# Tuning an antibody Fv against a Deferribacterales response regulator

Target, a response regulator from Deferribacterales: MTKDLSSLSILYVEDESVTRMAVTRVLQKRVGNIYPAKDGKEGLSMFLEHRPDMVLTDLQMPVMDGWEMISEIRKVAPAVPIIVISAYEYDNSDRTVSDSIVKPVIKDTLFEKIECCSK

Starting antibody Fv: VH: QVHLVQSGAEVKEPGSSVTVSCKASGGDFFEDAYSWVRQAPGQGLEWMGGILLLVGTTTSAQRFQGRVTFTADESTTTVYMDLSSLRSDDTAVYYCARGDWLIFLRGRIIIFYGTDSWGQGTLVTVSS VL: EIVMTQSPATLSLSSGERATLSCRASRSVGRNLAWYQQKPGQAPRLLIYDASKLATGFSARFAGSGSGTEFTLTISSLQSEDSAIYYCQQGYNQPPLTFGQGTKVEIK

Predicted complex (target, then binder):
């Protein structure tokens, strides 16, 4: 059941340093490359530089929020999988994002979503 | 599957301390959240606190008033609960439990939610 | 501290009946609710997590529902092996991660 993610690269955007460290460490055990970023500006810069296979981002950030970053990424990579982390479920019928994770984040749910979106 | 094996039953005097150990196997010790729950005879479950090594945090319920300490030894994949200044109402079965870390809310990681592995329990009896 | 209140305290039913157990939180816990089954002399077992997700090793006869402050555990066709005490636990945001007082399910 566990999918091999060792060739996958992920941009992970999270402004809270302890959360960013913890999730990065968990992802590193299974995912090939993780690019952690502290805000949307750094996230966009890393996306343009590294062209990761997938984006995982929190929506509320102080410098450039997650929606602003997603908009910029879609201009250059309209099909890249993007998973957002939010406080509530929302309707994704317009397919703005690939999937979402409603807080609280459960490690098994995180990998389930990554595996589903990595196809 | 994670298996949790706890140290044996203990009989203690009031005012003394106890250490209960919990050896984990089969999981990812560093990433897992470990918690402690106790159950007095004929009573319900009471959450005591826990530890997450990944970020080096511990939490405890206020009720234990700094009497409890949670530690871990990565080399033996063992977590410990130390409870001091024992009282007769500390008589209970003490369980260790393993679960996923669940919440990233502004740097707060709730140590467990939905614990899927439990130790066999350790009876601690505090007699007069 | 969030207080979890379970009802009824004891539920005595015949084999094959539908059992309905309630758990109420003193304030919203969203979907951060788990149910545990504990048989005499045994450690609790995780039964339901994230309010409605069934844990490995349990029959689909068990179903969890609810969000916010009101949650329900349903056993669709009660079997003899379901006789146990059931606890709910909230895991919302901050410690302590409180349990309800339990509901004992008995087979007549």
């Amino acid at each position: 059941m566990t999918k091999d993610l060792s060739s996958l690269s992920i941009l992970y955007v999270e402004d809270e340093s302890v959360t960013r460290m913890a999730v990065t460490r968990v992802l590193q055990k299974r995912v090939g490359n993780i690019y952690p970023a502290k805000d949307g500006k750094e996230g966009l810069s890393m996306f343009l530089e590294h062209r990761p296979d997938m984006v995982l981002t929190d929506l509320q950030m102080p410098v450039m929020d997650g929606w602003e970053m997603i908009s910029e990424i879609r201009k250059v990579a309209p099909a890249v999988p993007i998973i957002v982390i939010s406080a509530y479920e929302y309707d994704n019928s317009d397919r703005t994002v690939s999937d979402s994770i409603v807080k609280p984040v459960i490690k098994d749910t995180l990998f389930e979503k990554i595996e589903c979106c990595s196809k | 599957q994670v298996h949790l094996v706890q140290s044996g039953a203990e009989v203690k005097e009031p005012g003394s301390s106890v250490t209960v150990s919990c050896k984990a196997s089969g999981g990812d010790f560093f990433e897992d959240a470990y918690s402690w729950v106790r159950q007095a005879p004929g009573q319900g479950l009471e959450w005591m606190g826990g530890i997450l090594l990944l970020v080096g945090t511990t939490t405890s319920a206020q009720r234990f008033q700094g009497r409890v300490t949670f530690t871990a030894d990565e080399s033996t994949t063992t977590v410990y609960m130390d409870l001091s200044s024992l009282r007769s109402d500390d008589t209970a079965v003490y369980y260790c439990a393993r679960g996923d870390w669940l919440i990233f809310l502004r740097g707060r990681i709730i140590i467990f939610y939905g614990t899927d592995s439990w130790g066999q329990g350790t009876l601690v009896t505090v007699s007069s | 501290e969030i207080v979890m209140t379970q009802s009824p305290a004891t539920l005595s039913l015949s084999s094959g009946e539908r059992a309905t157990l309630s758990c109420r939180a003193s304030r919203s816990v969203g979907r951060n609710l788990a149910w545990y089954q504990q048989k005499p002399g045994q450690a609790p077992r995780l039964l339901i997590y994230d309010a409605s997700k069934l844990a490995t090793g349990f029959s689909a006869r068990f179903a969890g529902s609810g969000s916010g402050t009101e949650f329900t555990l349903t056993i669709s066709s009660l079997q003899s092996e379901d006789s146990a005490i059931y606890y709910c636990q909230q895991g919302y945001n901050q410690p302590p991660l409180t349990f309800g007082q339990g509901t004992k399910v008995e087979i007549k």

The site includes a helical face of the target, running from Val18 to Arg30, and a neighbouring stretch, mostly loop, from Lys103 to Lys107. Antibody residues are marked heavy or light and numbered sequentially along each chain. All structures and binding effects here come from computer prediction, not from laboratory tests.

Each mutant is compared with the template, meaning the best design so far. The first template is the starting Fv, which has no reliable pose on the target.

## 1. Heavy Trp101→Tyr

Heavy Trp101 lies in CDR-H3, and without a pose its contacts are unknown. How is tyrosine expected to compare?

Result: Binding is likely impaired. The mutant cannot be placed reliably either, so no contacts explain the loss. The template stays.

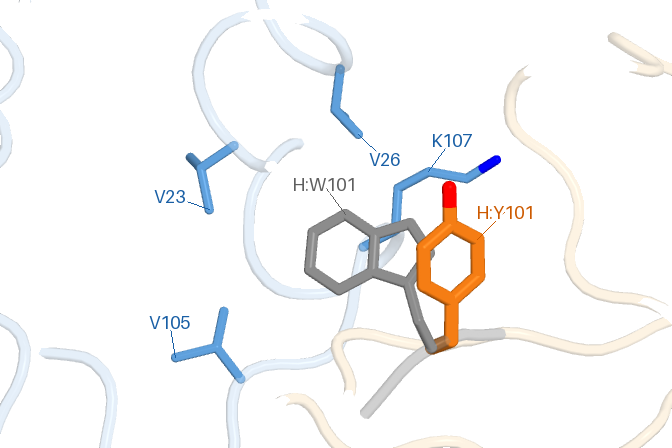
Heavy Trp101→Tyr, with the old side chain gray, the new one orange, and target Val23, Val26, Val105 and Lys107 blue. Each close-up shows one of several predicted models, with close polar atoms joined by dashes; the text counts only contacts that most of the models share.

## 2. Heavy Phe104→Asp

Heavy Phe104, also in CDR-H3, has no assignable contacts. What does aspartate do to affinity?

Result: Predicted affinity rises greatly, and this mutant becomes the template. The Fv now takes a defined pose, with heavy Asp104 grazing target Lys103 and Pro104. A small acid may suit the lysine's surroundings better than a bulky hydrophobic ring, though such light contact hardly explains so large a gain.

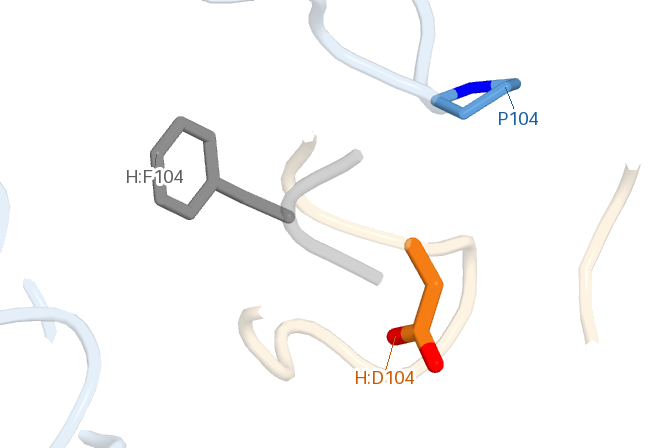
Heavy Phe104→Asp beside target Pro104, with the old binder laid onto the new pose.

## 3. Light Arg31→Lys

Light Arg31, in CDR-L1, makes no consistent contact with the target. Can it become lysine without a loss of binding?

Result: Yes, predicted binding holds steady. Lysine keeps the charge and likewise finds no regular partner. Elsewhere, heavy Phe30 gains packing against target Arg25, while heavy Glu31 and Trp101 lose theirs against target Lys29 and Val26, respectively. The replacement is not kept.

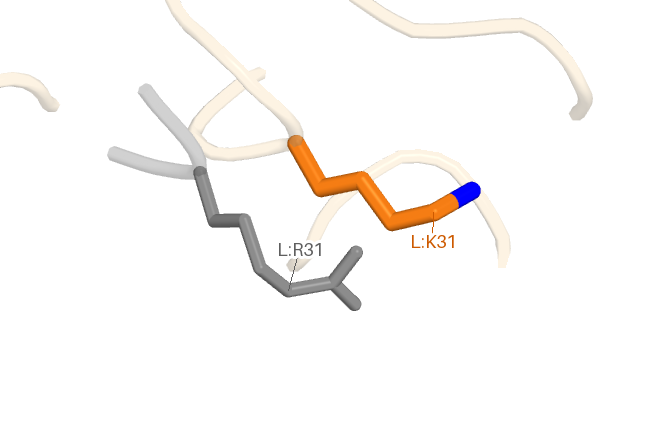
Light Arg31→Lys, with no target residue near enough to draw.

## 4. Heavy Val55→Ile

Heavy Val55, in CDR-H2, rests against target Val18. What is the expected outcome with isoleucine?

Result: Binding is likely comparable, and the template stays. The longer side chain reaches target Met21 as well as Val18. Heavy Phe30 gains contact with target Arg25, but heavy Glu31 loses its packing against target Lys29, so the changes may cancel.

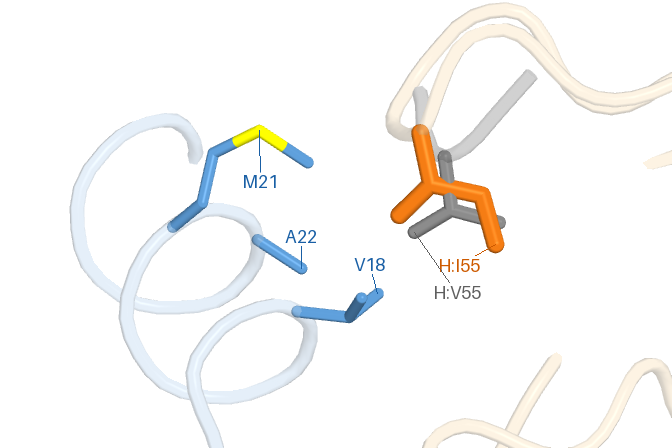
Heavy Val55→Ile with target Val18, Met21 and Ala22.

## 5. Heavy Asp28→Gln

Heavy Asp28, in CDR-H1, forms a salt bridge with target Lys29. How does glutamine affect affinity?

Result: Modelled affinity decreases, so aspartate stays. Glutamine only brushes target Arg30, and heavy Glu31 stops packing against target Lys29. The probable cost is the salt bridge, which a neutral amide cannot form.

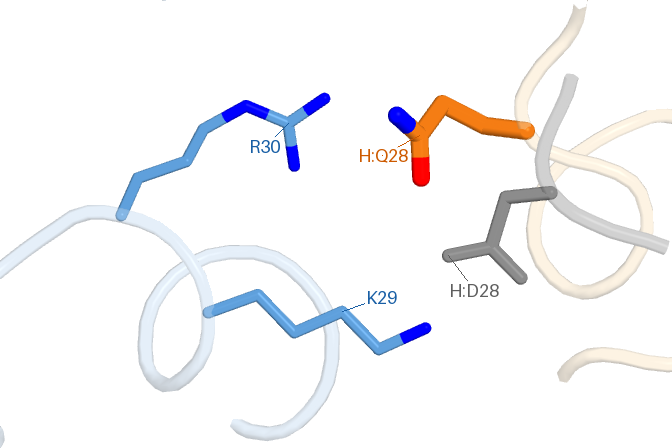
Heavy Asp28→Gln with target Lys29 and Arg30.

## 6. Heavy Leu102→Ile

Heavy Leu102, in CDR-H3, lies against target Pro104 and Ile106. Is isoleucine a safe replacement?

Result: Yes, binding is expected to hold. The contacts move to target Val105 and Ile106, while heavy Trp101 loses target Val26 and heavy Phe112 loses target Ile106. Either aliphatic shape seems acceptable against this loop. The template is unchanged.

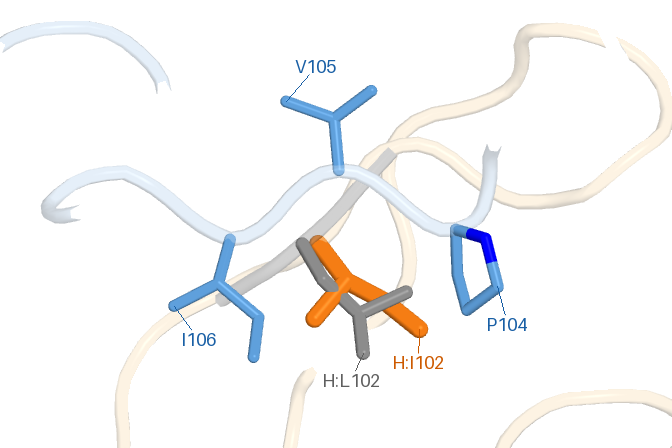
Heavy Leu102→Ile with target Pro104, Val105 and Ile106.

## 7. Heavy Ile109→Ser

Heavy Ile109, in CDR-H3, covers Thr19 and Ala22 on the target helix. How should serine compare?

Result: Binding is likely much impaired, and the mutant is dropped. It has no dependable pose. Small, polar serine probably cannot fill the space over these short target side chains.

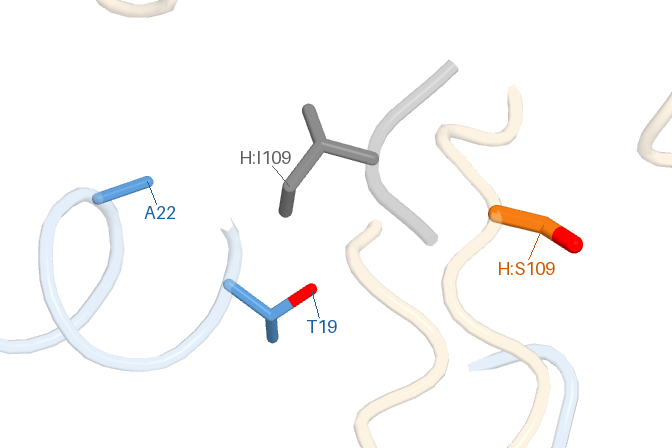
Heavy Ile109→Ser laid onto the template's pose, with target Thr19 and Ala22.

## 8. Heavy Trp101→Met

In the current template, heavy Trp101 sits against target Val26 and Lys107. What does methionine do to affinity?

Result: Predicted affinity falls sharply, and tryptophan stays. The pose becomes uncertain. Hydrophobicity alone seems insufficient here, perhaps because a flexible chain cannot support CDR-H3 as the broad, rigid indole does.

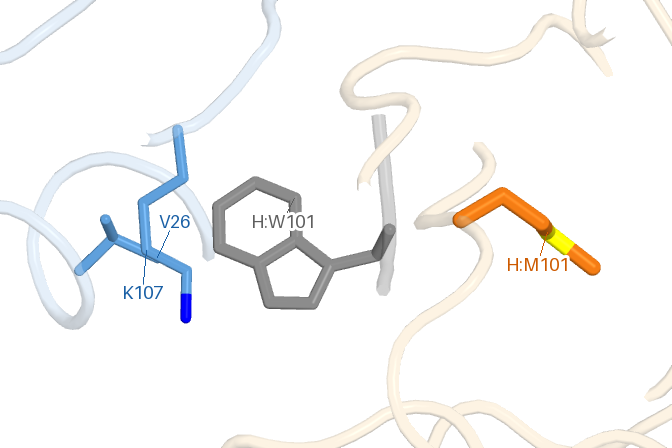
Heavy Trp101→Met with target Val26 and Lys107.

## 9. Heavy Asp104→Glu

Heavy Asp104 lightly touches target Lys103 and Pro104. Can it be lengthened to glutamate without losing binding?

Result: No, predicted binding drops steeply, and the template stays. The Fv can no longer be placed reliably. Since the charge is unchanged, the extra length or flexibility may be what this template fails to tolerate.

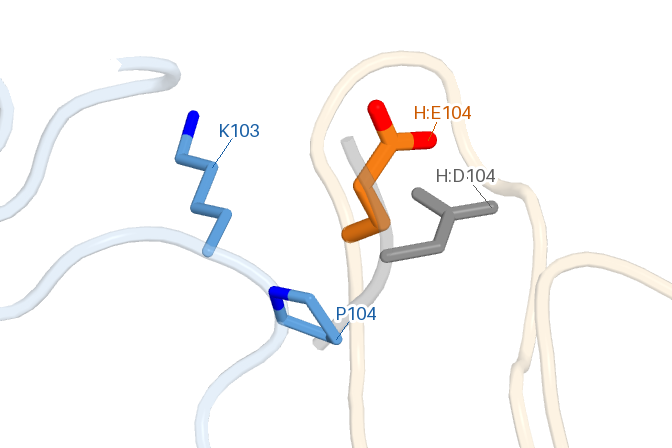
Heavy Asp104→Glu with target Lys103 and Pro104.

## 10. Heavy Trp101→Asp

Heavy Trp101 contacts both hydrophobic Val26 and basic Lys107 on the target. What is expected of an acid here?

Result: Binding is likely far weaker, and the mutant is set aside. No trustworthy pose remains. Any attraction to the lysine apparently cannot make up for losing the large ring.

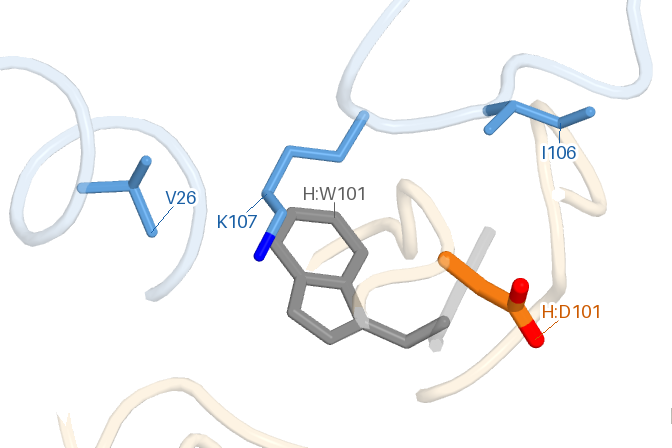
Heavy Trp101→Asp laid onto the template's pose, with target Val26, Ile106 and Lys107.

## 11. Heavy Phe112→Arg

Heavy Phe112, in CDR-H3, leans on target Ile106. How does arginine affect affinity?

Result: Computed affinity increases, and the new template carries heavy Asp104 and Arg112. Arginine only skims target Ile106, but a close approach between two acids, heavy Asp100 and target Asp108, disappears. Heavy Phe30 also meets target Arg25. That contact appears in mutants 3 and 4 without net benefit, so relief of charge repulsion is the more plausible reason.

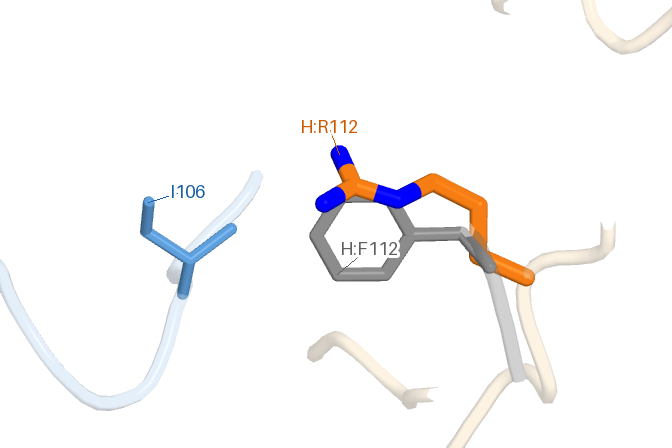
Heavy Phe112→Arg with target Ile106.

## 12. Heavy Asp104→Glu

With heavy Arg112 in place, heavy Asp104 still grazes target Lys103 and Pro104. Is glutamate safe in this setting?

Result: Yes, modelled binding holds steady, though the replacement is not kept. Glutamate makes the same light contacts, and heavy Arg108 gains packing against target Glu16. This mutant differs from mutant 9 only by heavy Arg112, which may steady the interface enough to accept the longer acid.

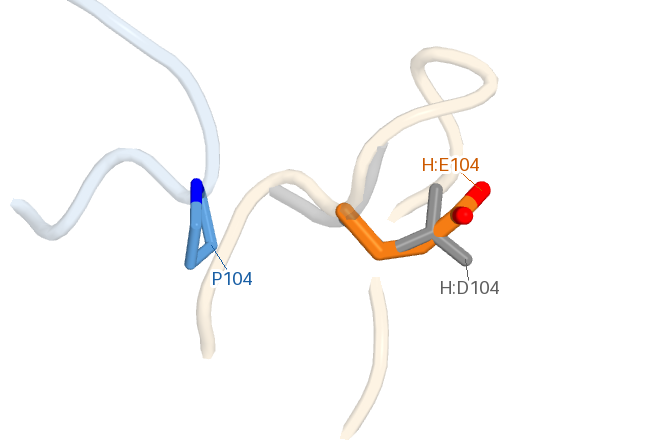
Heavy Asp104→Glu with target Pro104.

## 13. Heavy Val55→Trp

Heavy Val55 still rests on target Val18. How is tryptophan expected to compare?

Result: Binding is likely severely impaired, and the template stays. The ring reaches target Val18, Met21 and Ala22, but contacts change elsewhere. Heavy Asp28 and Glu31 lose their salt bridges to target Lys29, and heavy Phe30 moves from target Arg25 to Lys29. Target Lys107 gains a salt bridge with heavy Asp32 but comes near the like charge of heavy Arg98. The added bulk probably shifts the Fv, costing more than the local packing returns.

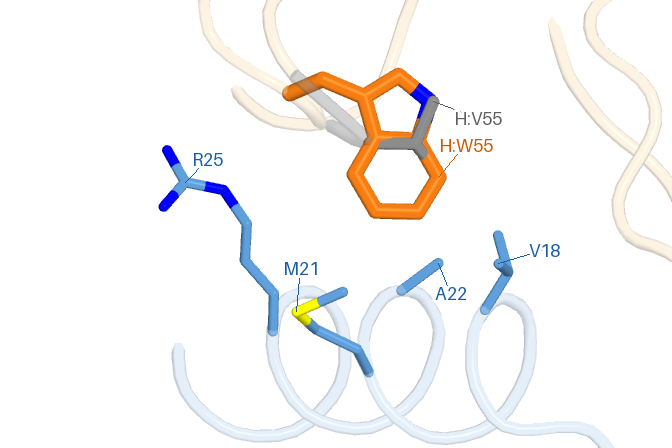
Heavy Val55→Trp with target Val18, Met21, Ala22 and Arg25.

## 14. Heavy Ile109→Ser

Heavy Ile109 continues to cover target Thr19 and Ala22. What does serine do to affinity now that heavy Arg112 is present?

Result: Predicted affinity again falls sharply, and isoleucine stays. Once more there is no reliable pose. The same loss on two templates suggests that this hydrophobic contact is an anchor.

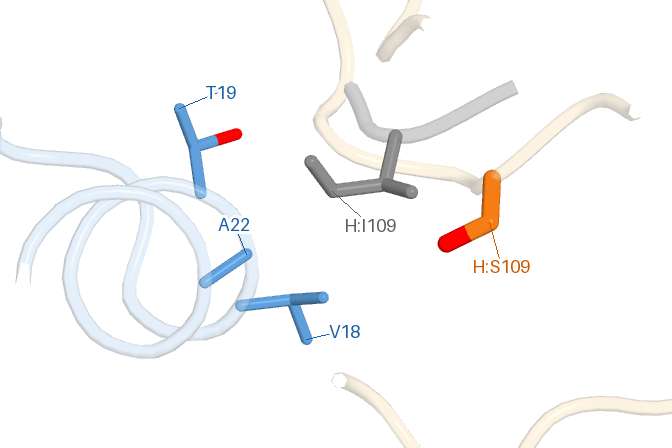
Heavy Ile109→Ser with target Val18, Thr19 and Ala22.

## 15. Heavy Ile103→Phe

Heavy Ile103, in CDR-H3, packs against target Thr19 and Val105, and its backbone hydrogen-bonds to that of Val105. Can phenylalanine replace it without a loss of binding?

Result: No, binding is expected to drop greatly, and the mutant is discarded. Its placement is uncertain. The ring may be too large to fit between the target's helix and loop while preserving the backbone pairing.

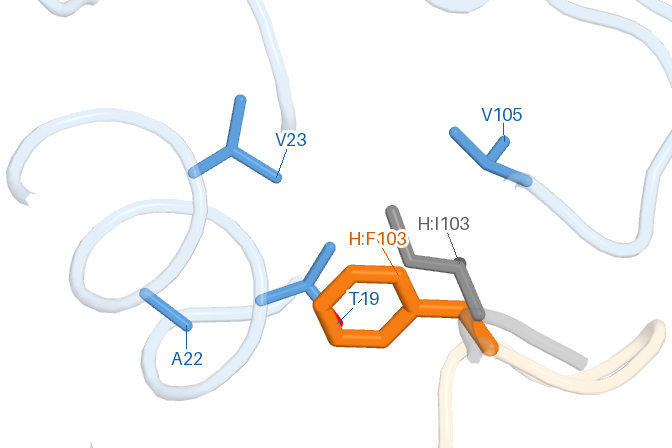
Heavy Ile103→Phe with target Thr19, Ala22, Val23 and Val105.

## 16. Heavy Val55→Ile

Heavy Val55 touches only target Val18. What outcome is expected from isoleucine on the template carrying heavy Arg112?

Result: Binding is likely improved, and the mutant becomes the template. Isoleucine contacts target Val18 and Met21, as in mutant 4, but now nothing is lost elsewhere. One extra carbon seems to add packing without the disruption that tryptophan brings.

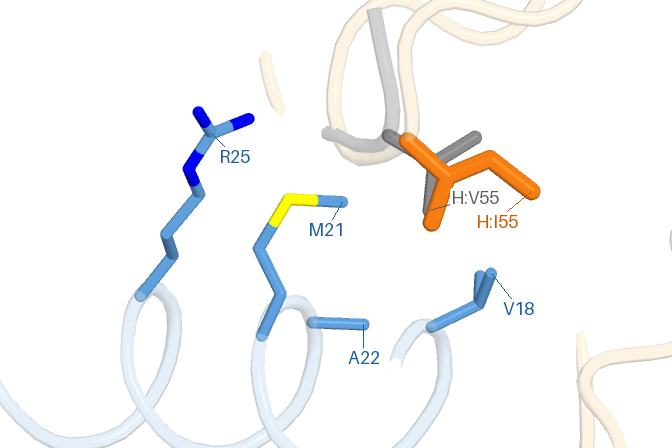
Heavy Val55→Ile with target Val18, Met21, Ala22 and Arg25.

## What this target wants from a binder

The best design combines heavy Phe104→Asp, Phe112→Arg and Val55→Ile. Its interface is modelled with confidence, and it is predicted to bind far better than the starting Fv.

Final design: VH: QVHLVQSGAEVKEPGSSVTVSCKASGGDFFEDAYSWVRQAPGQGLEWMGGILLLIGTTTSAQRFQGRVTFTADESTTTVYMDLSSLRSDDTAVYYCARGDWLIDLRGRIIIRYGTDSWGQGTLVTVSS VL: EIVMTQSPATLSLSSGERATLSCRASRSVGRNLAWYQQKPGQAPRLLIYDASKLATGFSARFAGSGSGTEFTLTISSLQSEDSAIYYCQQGYNQPPLTFGQGTKVEIK

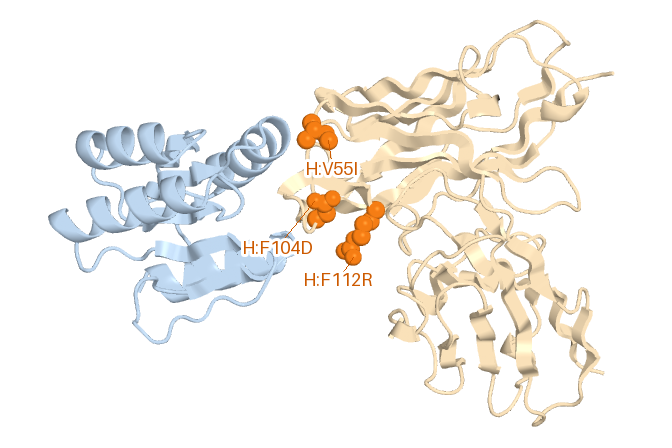
The final complex, with the target pale blue, the binder pale orange and the side chains that differ from the start as orange spheres.

The predictions favor an interface carried by the heavy chain and centred on hydrophobic CDR-H3 residues. Heavy Trp101 meets target Val26, heavy Ile109 covers target Thr19 and Ala22, and heavy Ile103 spans target Thr19 and Val105 while pairing with the latter's backbone. Heavy position 102 accepts leucine or isoleucine.

Along the target helix, they favor a medium aliphatic side chain at heavy 55 and an acid at heavy 28, facing target Lys29. Heavy Glu31 adds salt bridges to target Lys29, Arg30 and Lys107. Heavy Phe30, Leu54, Leu105 and Gly107 also contact the target, but like Glu31 they are untested by replacement. Beside the target loop, aspartate at heavy 104 and arginine at heavy 112 are preferred to phenylalanine, although both make only light contact.

The predictions argue against shrinking heavy Trp101 or Ile109, neutralizing heavy Asp28, or putting large rings at heavy 55 or 103. They also favor rechecking conservative replacements whenever the template changes, since both heavy Asp104→Glu and Val55→Ile fare differently once heavy Arg112 is present.